Biochemist: The target is AAR022Wp from Saccharomycetaceae: MTEEPVTKKKRVEGRDGVRPSPTADEPGMPRSTLYISNLNDQVKISTLRTNLYLLFSTFGEVLRIAMSPKLRGQAFVVLSTVDEANLAMISLKDESFFGKPLRIQFSKSDMKEV

The starting antibody Fv, numbered sequentially along its heavy (HC) and light (LC) chains, is: VH: EVKLVESGGGLVQPGGSLSLSCAASGFTFSSSLMTWVRQPPGKALEWLALIIEFENIVTTEYSASVKGRFTISRDNSQSILYLQMNALRAEDSATYYCTRALRKYNTPDYWGQGTTLTVSS VL: DIQMTQSPASLSVSVGETVTITCRATKNIKNVLAWYQQKQGRSPQLLVYAASKLADGVPSRFSGSGSGTQFSLRINSLQSEDFGNYYCQHNYYSPLTFGGGTKLEIK

Structural biologist: Every structure and binding outcome here is predicted, not measured.

Biochemist: Take HC T59S with LC Y93H, S94A and L96P. The old residues hydrogen-bond to target T50 and N51, pack against N51 and F97, and graze L54. Would the binder hold on more firmly?

Structural biologist: No, far less firmly, by prediction. HC S59 keeps its bond, but LC H93 loses the packing, A94 keeps only a backbone bond and P96 makes no lasting contact. Weakened CDR-L3 contacts probably explain it.

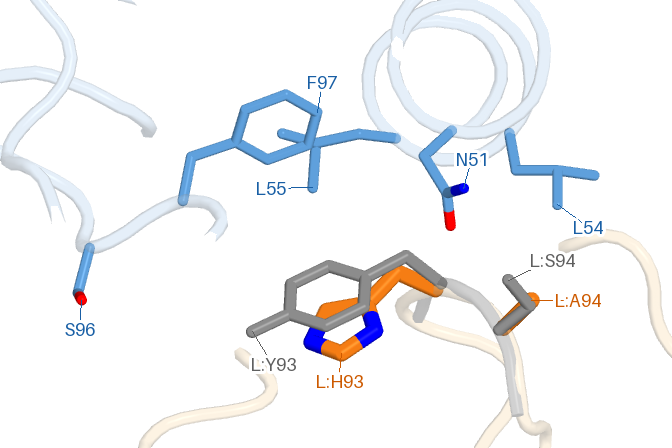
LC Y93H and S94A near target N51 and F97, with old side chains gray, new ones orange and target residues blue. The close-ups each come from a single predicted structure, whose polar contacts are dashed; the text follows the consensus of the predictions, so the two can differ.

Biochemist: LC K30, in CDR-L1, forms a salt bridge with target E95. Does K30F weaken the interaction?

Structural biologist: Yes, in the model. The ring lies against target S91, L92 and E95, but the bridge goes, as does LC Y92's packing on E95. In this setting, the losses apparently outweigh the gain.

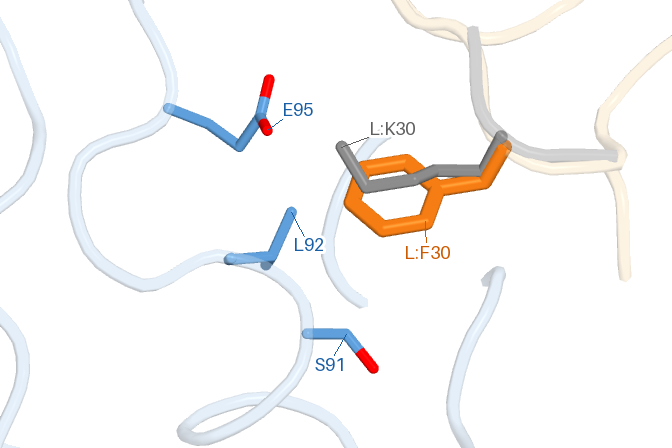
LC K30F beside target S91, L92 and E95.

Biochemist: What's the verdict on HC I52L with LC N31D, Y93D and S94D? The originals touch target Y53, T58 (faintly), N51 and F97.

Structural biologist: Unfavorable: much weaker predicted binding, with no reliable pose. Three new carboxylates may suit a surface bearing target F97 and E95 poorly, though no mutation is isolated.

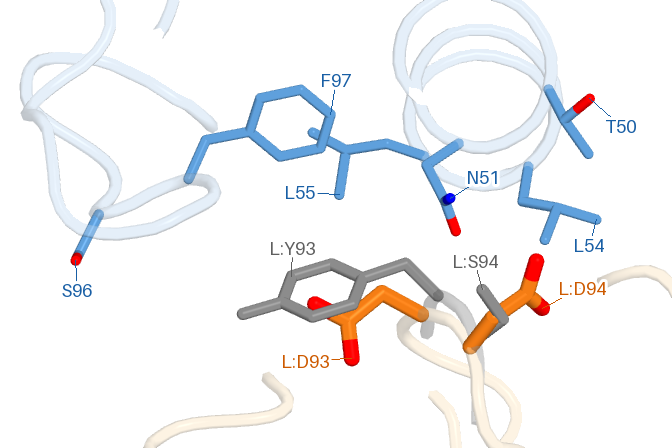
LC Y93D and S94D, laid onto the earlier pose, near target N51 and F97.

Biochemist: Would HC I52V, F54M and N106L with LC K27L tighten the hold? HC I52 and F54 pack around target Y53, HC N106 bonds to target L54 and S57, and LC K27 to target E95 and S96.

Structural biologist: No, the predicted hold loosens. The new HC residues all pack against target Y53, but the bonds from positions 106 and 27 vanish, along with HC E55's bridge to target R49. Extra nonpolar contact seemingly cannot repay that.

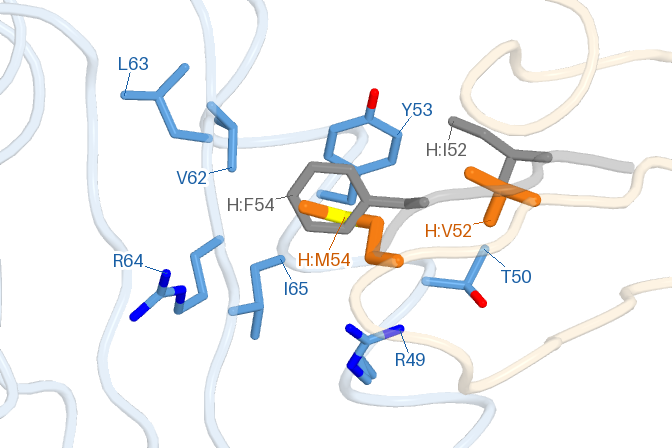
HC F54M and I52V near target R49, Y53 and I65.

Biochemist: Does LC K30Y, replacing the lysine paired with target E95, weaken the interaction?

Structural biologist: Yes, binding is computed to weaken. Tyrosine packs against target F59, S91 and L92 and hydrogen-bonds to S91 and E95. Losing the charge pair, plus HC Y105's contact with target T58, may cost more.

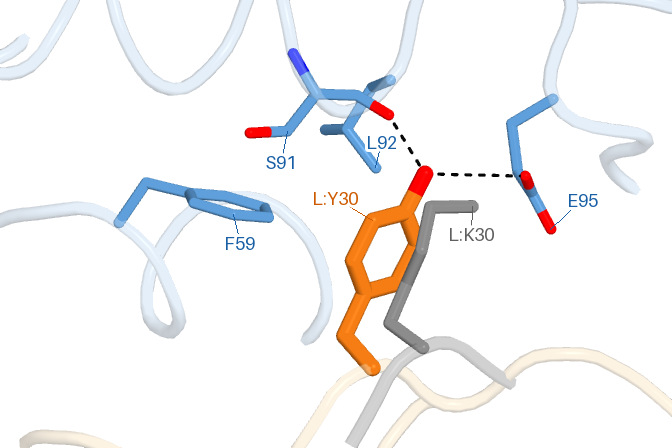
LC K30Y among target F59, S91, L92 and E95.

Biochemist: HC I52, in CDR-H2, rests against target Y53. What's the verdict on I52G?

Structural biologist: Unfavorable: far weaker predicted binding. Glycine loses that contact, HC E55 loses its bridge to target R49, and HC T59 its bond to target T50. The missing side chain probably leaves a gap and loosens the loop.

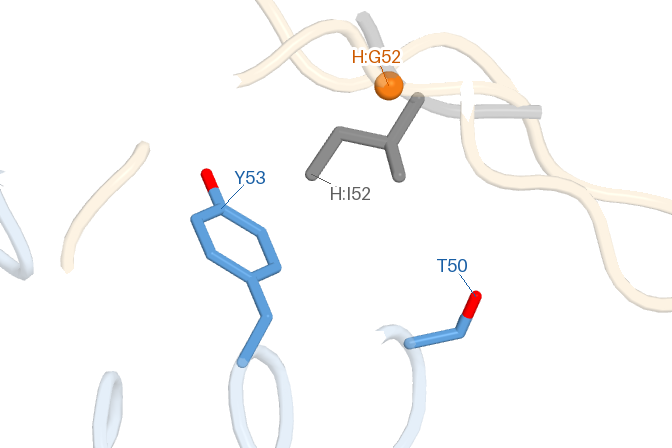
HC I52G near target T50 and Y53.

Biochemist: With HC I52L alone at that Y53 contact, would the binder hold more firmly?

Structural biologist: Yes, more firmly in the prediction, making this the current lead. Leucine reaches target T50 as well as Y53, and HC T59 gains contact with target S46. Branching farther from the backbone likely fits this helix face better.

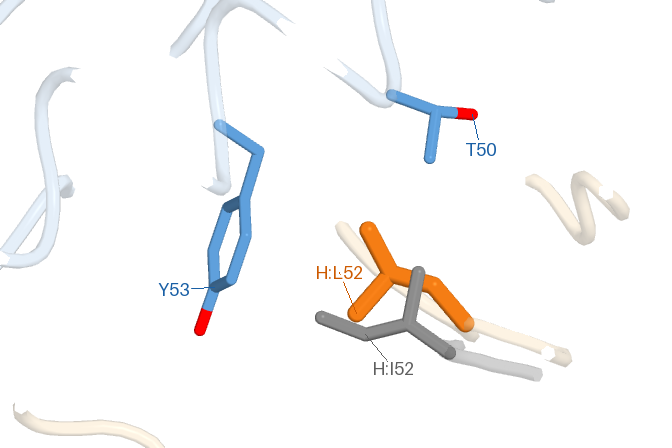
HC I52L beside target T50 and Y53.

Biochemist: Do HC F27Y, E55Y, I57D and D109H weaken the interaction? E55 bridges target R49 and R64 and bonds to I65's backbone, HC I57 leans on R49, and the others make no stable contact.

Structural biologist: Yes, the modelled interaction weakens. HC D57 pairs with target R49, but HC Y55 merely packs against R64. One new salt bridge probably cannot replace two and a hydrogen bond.

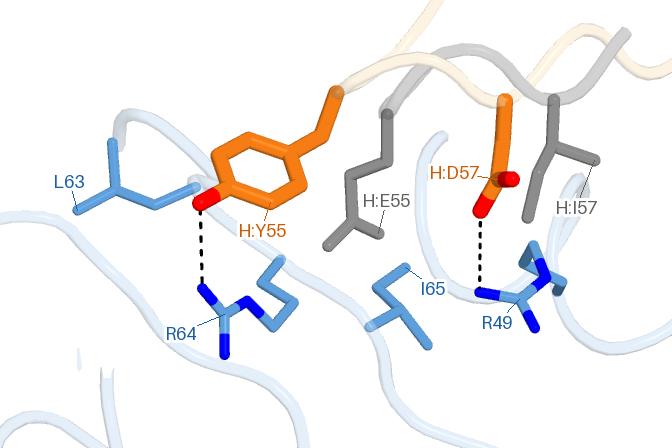
HC E55Y and I57D near target R49 and R64.

Biochemist: What's the verdict on HC T28W, S31D and E55N with LC Y93P? The first two sit off the interface, HC E55 pairs with those arginines, and LC Y93 packs against target N51 and F97.

Structural biologist: Unfavorable: much weaker computed binding. HC N55 makes hydrogen bonds but no salt bridges, LC P93 only brushes target N51, and LC Y92 leaves target E95. Losses on both chains likely add up.

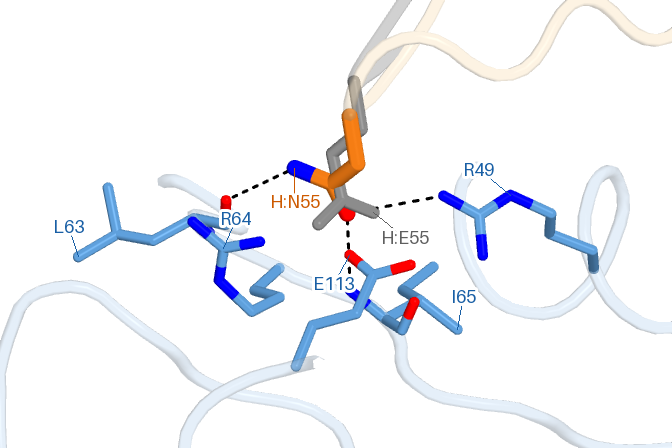
HC E55N near target R49, L63, R64 and I65.

Biochemist: Would HC T59N and N106S with LC V32T and Y92M strengthen the hold? In order, the originals touch target S46 and T50, L54 and S57, T58, and L55 and E95.

Structural biologist: No, it is predicted to stay about the same. HC N59 bonds to target R49 instead of T50. HC S106, LC T32 and LC M92 retain target S57, T58 and L55 respectively. Gains elsewhere may offset the lost contacts.

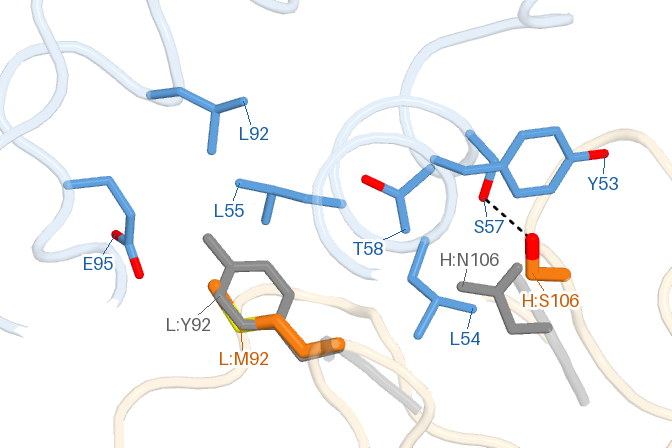
LC Y92M and HC N106S near target L54, L55, S57 and E95.

Biochemist: Does HC F54L with LC K30F, V32A and Y92L weaken the interaction? HC F54 covers target Y53 and V62 through I65. The LC residues touch target S91, E95, T58 and L55.

Structural biologist: No, the predicted interaction tightens, and this becomes the current lead. HC L54 keeps target Y53, R64 and I65 and adds a backbone bond to R49. LC F30 now reaches target F59 too, LC L92 keeps L55, and LC A32 only skims T58. Since K30F alone scores worse, smaller neighbors may be letting its ring settle, but no single mutation earns the credit.

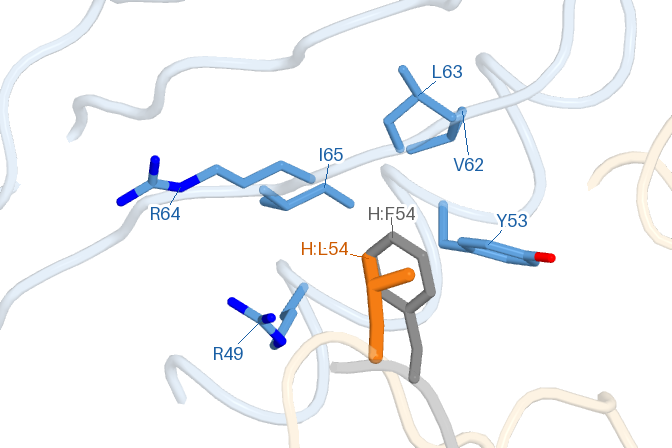
HC F54L among target R49, Y53, R64 and I65.

Biochemist: What's the verdict on HC L50F and I57V with LC N31S and Y93A? The first three touch target T50, R49 and, faintly, T58. LC Y93 now packs against target L55 and F97 and bonds to E95.

Structural biologist: Unfavorable: weaker predicted binding. HC F50 adds target L54, but HC V57 loses R49 and LC A93 hardly reaches the target. Those shortened side chains are plausible causes.

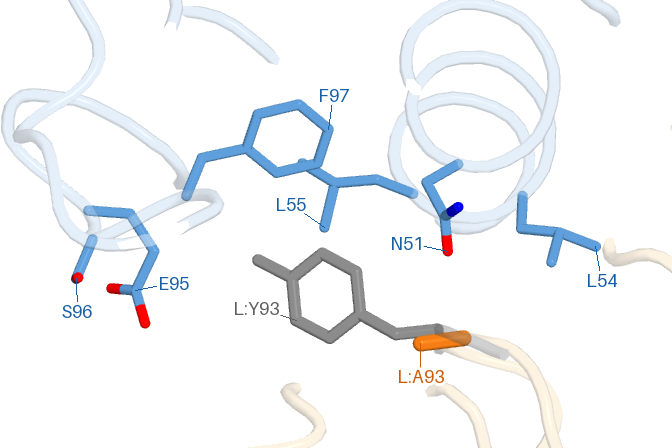
LC Y93A near target L55, E95 and F97.

Biochemist: HC L102, in CDR-H3, has no lasting target contact. Would L102A firm up the hold?

Structural biologist: No, the modelled hold is about as firm. Alanine makes no contact either, and nearby bonds merely reshuffle, suggesting this side chain contributes little.

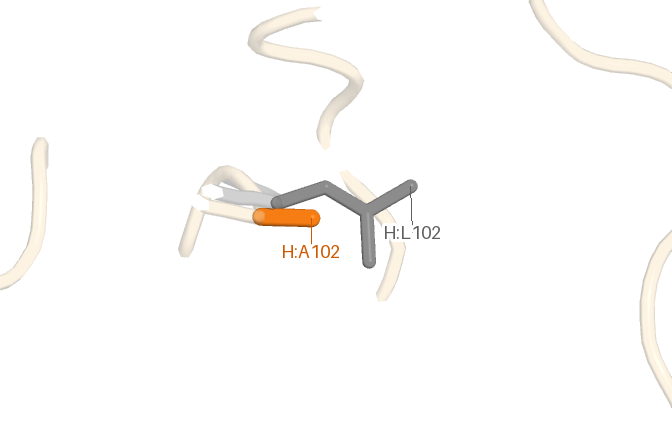
HC L102A, with no target residue close enough to draw.

Biochemist: Do HC L54I and I57Y with LC K27N and L96M weaken the interaction? HC L54 touches target R49, Y53, R64 and I65, and HC I57 touches R49. LC K27 bridges target E95, while LC L96 grazes target L54.

Structural biologist: Yes, predicted binding weakens. HC Y57 keeps target R49 and LC M96 packs against target L54, but HC I54 loses R64 and I65, and LC N27 loses the bridge. Either loss could be responsible.

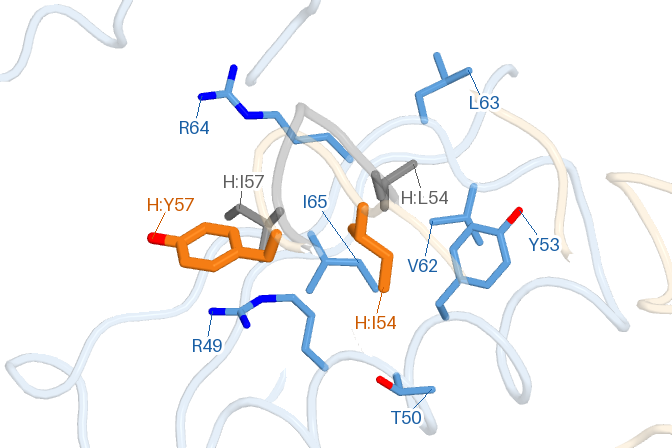
HC L54I and I57Y near target R49, Y53, R64 and I65.

Biochemist: What's the verdict on HC L50T, L52E and L54F with LC F30V? Those leucines cover target T50, Y53, R64 and I65, while LC F30 covers target F59, S91, L92 and E95.

Structural biologist: Unfavorable: far weaker predicted binding, and no dependable pose to inspect. Burying a charge against target Y53 while shrinking two other packing residues is a plausible cause.

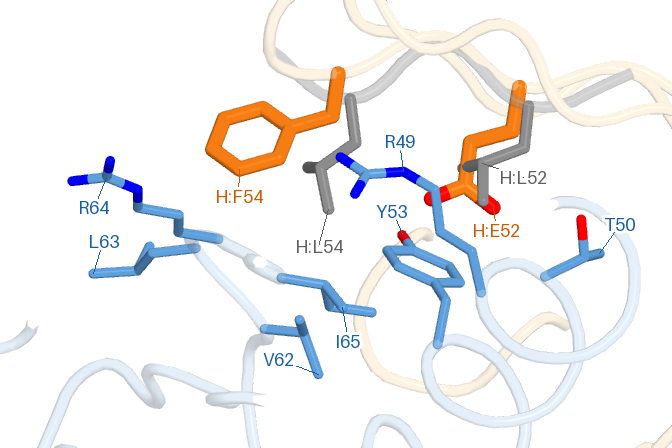
HC L54F and L52E, laid onto the earlier pose, near target T50 and Y53.

Biochemist: LC Y93 contacts target L55, F97 and E95. Would Y93I hold the target more firmly?

Structural biologist: No, about as firmly, by prediction. Isoleucine keeps only target L55, while LC L92 gains a backbone bond to it. Nonpolar bulk may suffice here, whereas designs carrying histidine, aspartate, proline or alanine fare worse, albeit alongside other mutations.

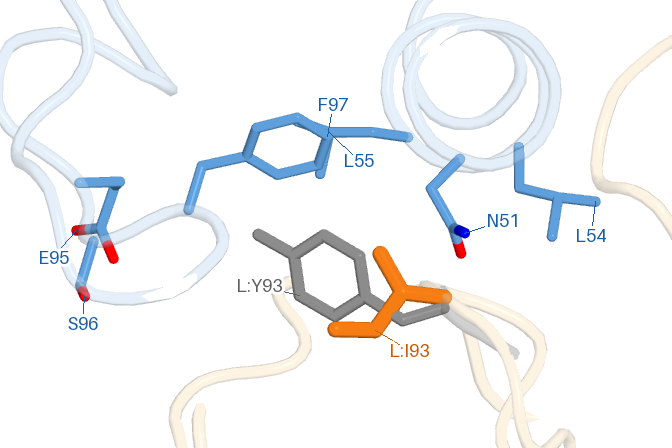
LC Y93I near target L55, E95 and F97.

Biochemist: Does LC F30S, removing the ring that lies against target F59, S91, L92 and E95, weaken the interaction?

Structural biologist: Yes, in the model. Serine scarcely reaches target F59, and LC Y93 loses target L55, E95 and F97. In this background, the ring apparently fills the patch and steadies CDR-L3.

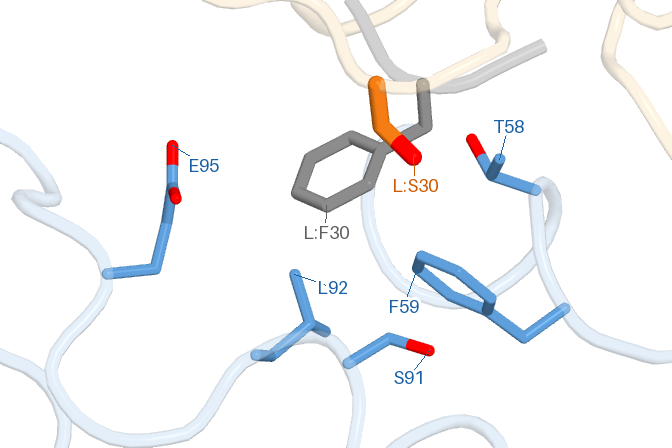
LC F30S near target F59, S91, L92 and E95.

Biochemist: Which design is best overall?

Structural biologist: The current lead, carrying HC I52L and F54L with LC K30F, V32A and Y92L. It has a confidently modelled interface and is predicted to bind far better than the start: VH: EVKLVESGGGLVQPGGSLSLSCAASGFTFSSSLMTWVRQPPGKALEWLALILELENIVTTEYSASVKGRFTISRDNSQSILYLQMNALRAEDSATYYCTRALRKYNTPDYWGQGTTLTVSS VL: DIQMTQSPASLSVSVGETVTITCRATKNIFNALAWYQQKQGRSPQLLVYAASKLADGVPSRFSGSGSGTQFSLRINSLQSEDFGNYYCQHNLYSPLTFGGGTKLEIK

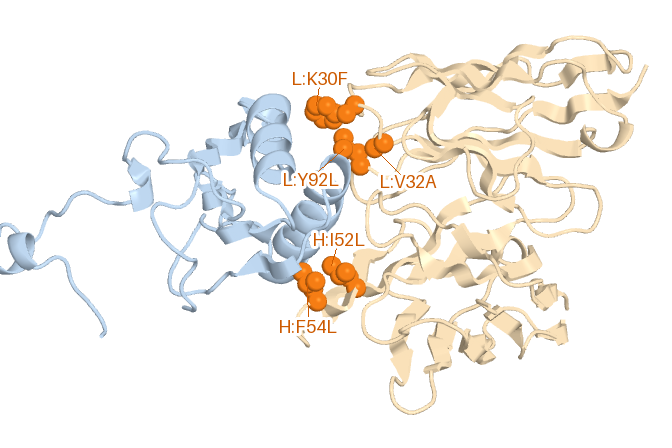
The final complex, with the target pale blue, the binder pale orange and changed side chains as orange spheres.

Biochemist: What does this target want from a binder?

Structural biologist: The predictions favor leucine at HC 52 against target Y53, with leucine or phenylalanine at HC 54 reaching R64 and I65. They favor bulky nonpolar groups at LC 92 and 93 over target L55. Phenylalanine suits LC 30, though only in the design with smaller residues at LC 32, LC 92 and HC 54.

Around that packing, the favored designs keep salt bridges from HC E55 to target R64, HC R103 to target E61 and LC K27 to target E95. The predictions disfavor glycine at HC 52 and serine at LC 30. Less certainly, because these come in combinations, they disfavor acids at HC 52 or in CDR-L3, small residues at LC 93, and removing the charge at HC 55 or LC 27.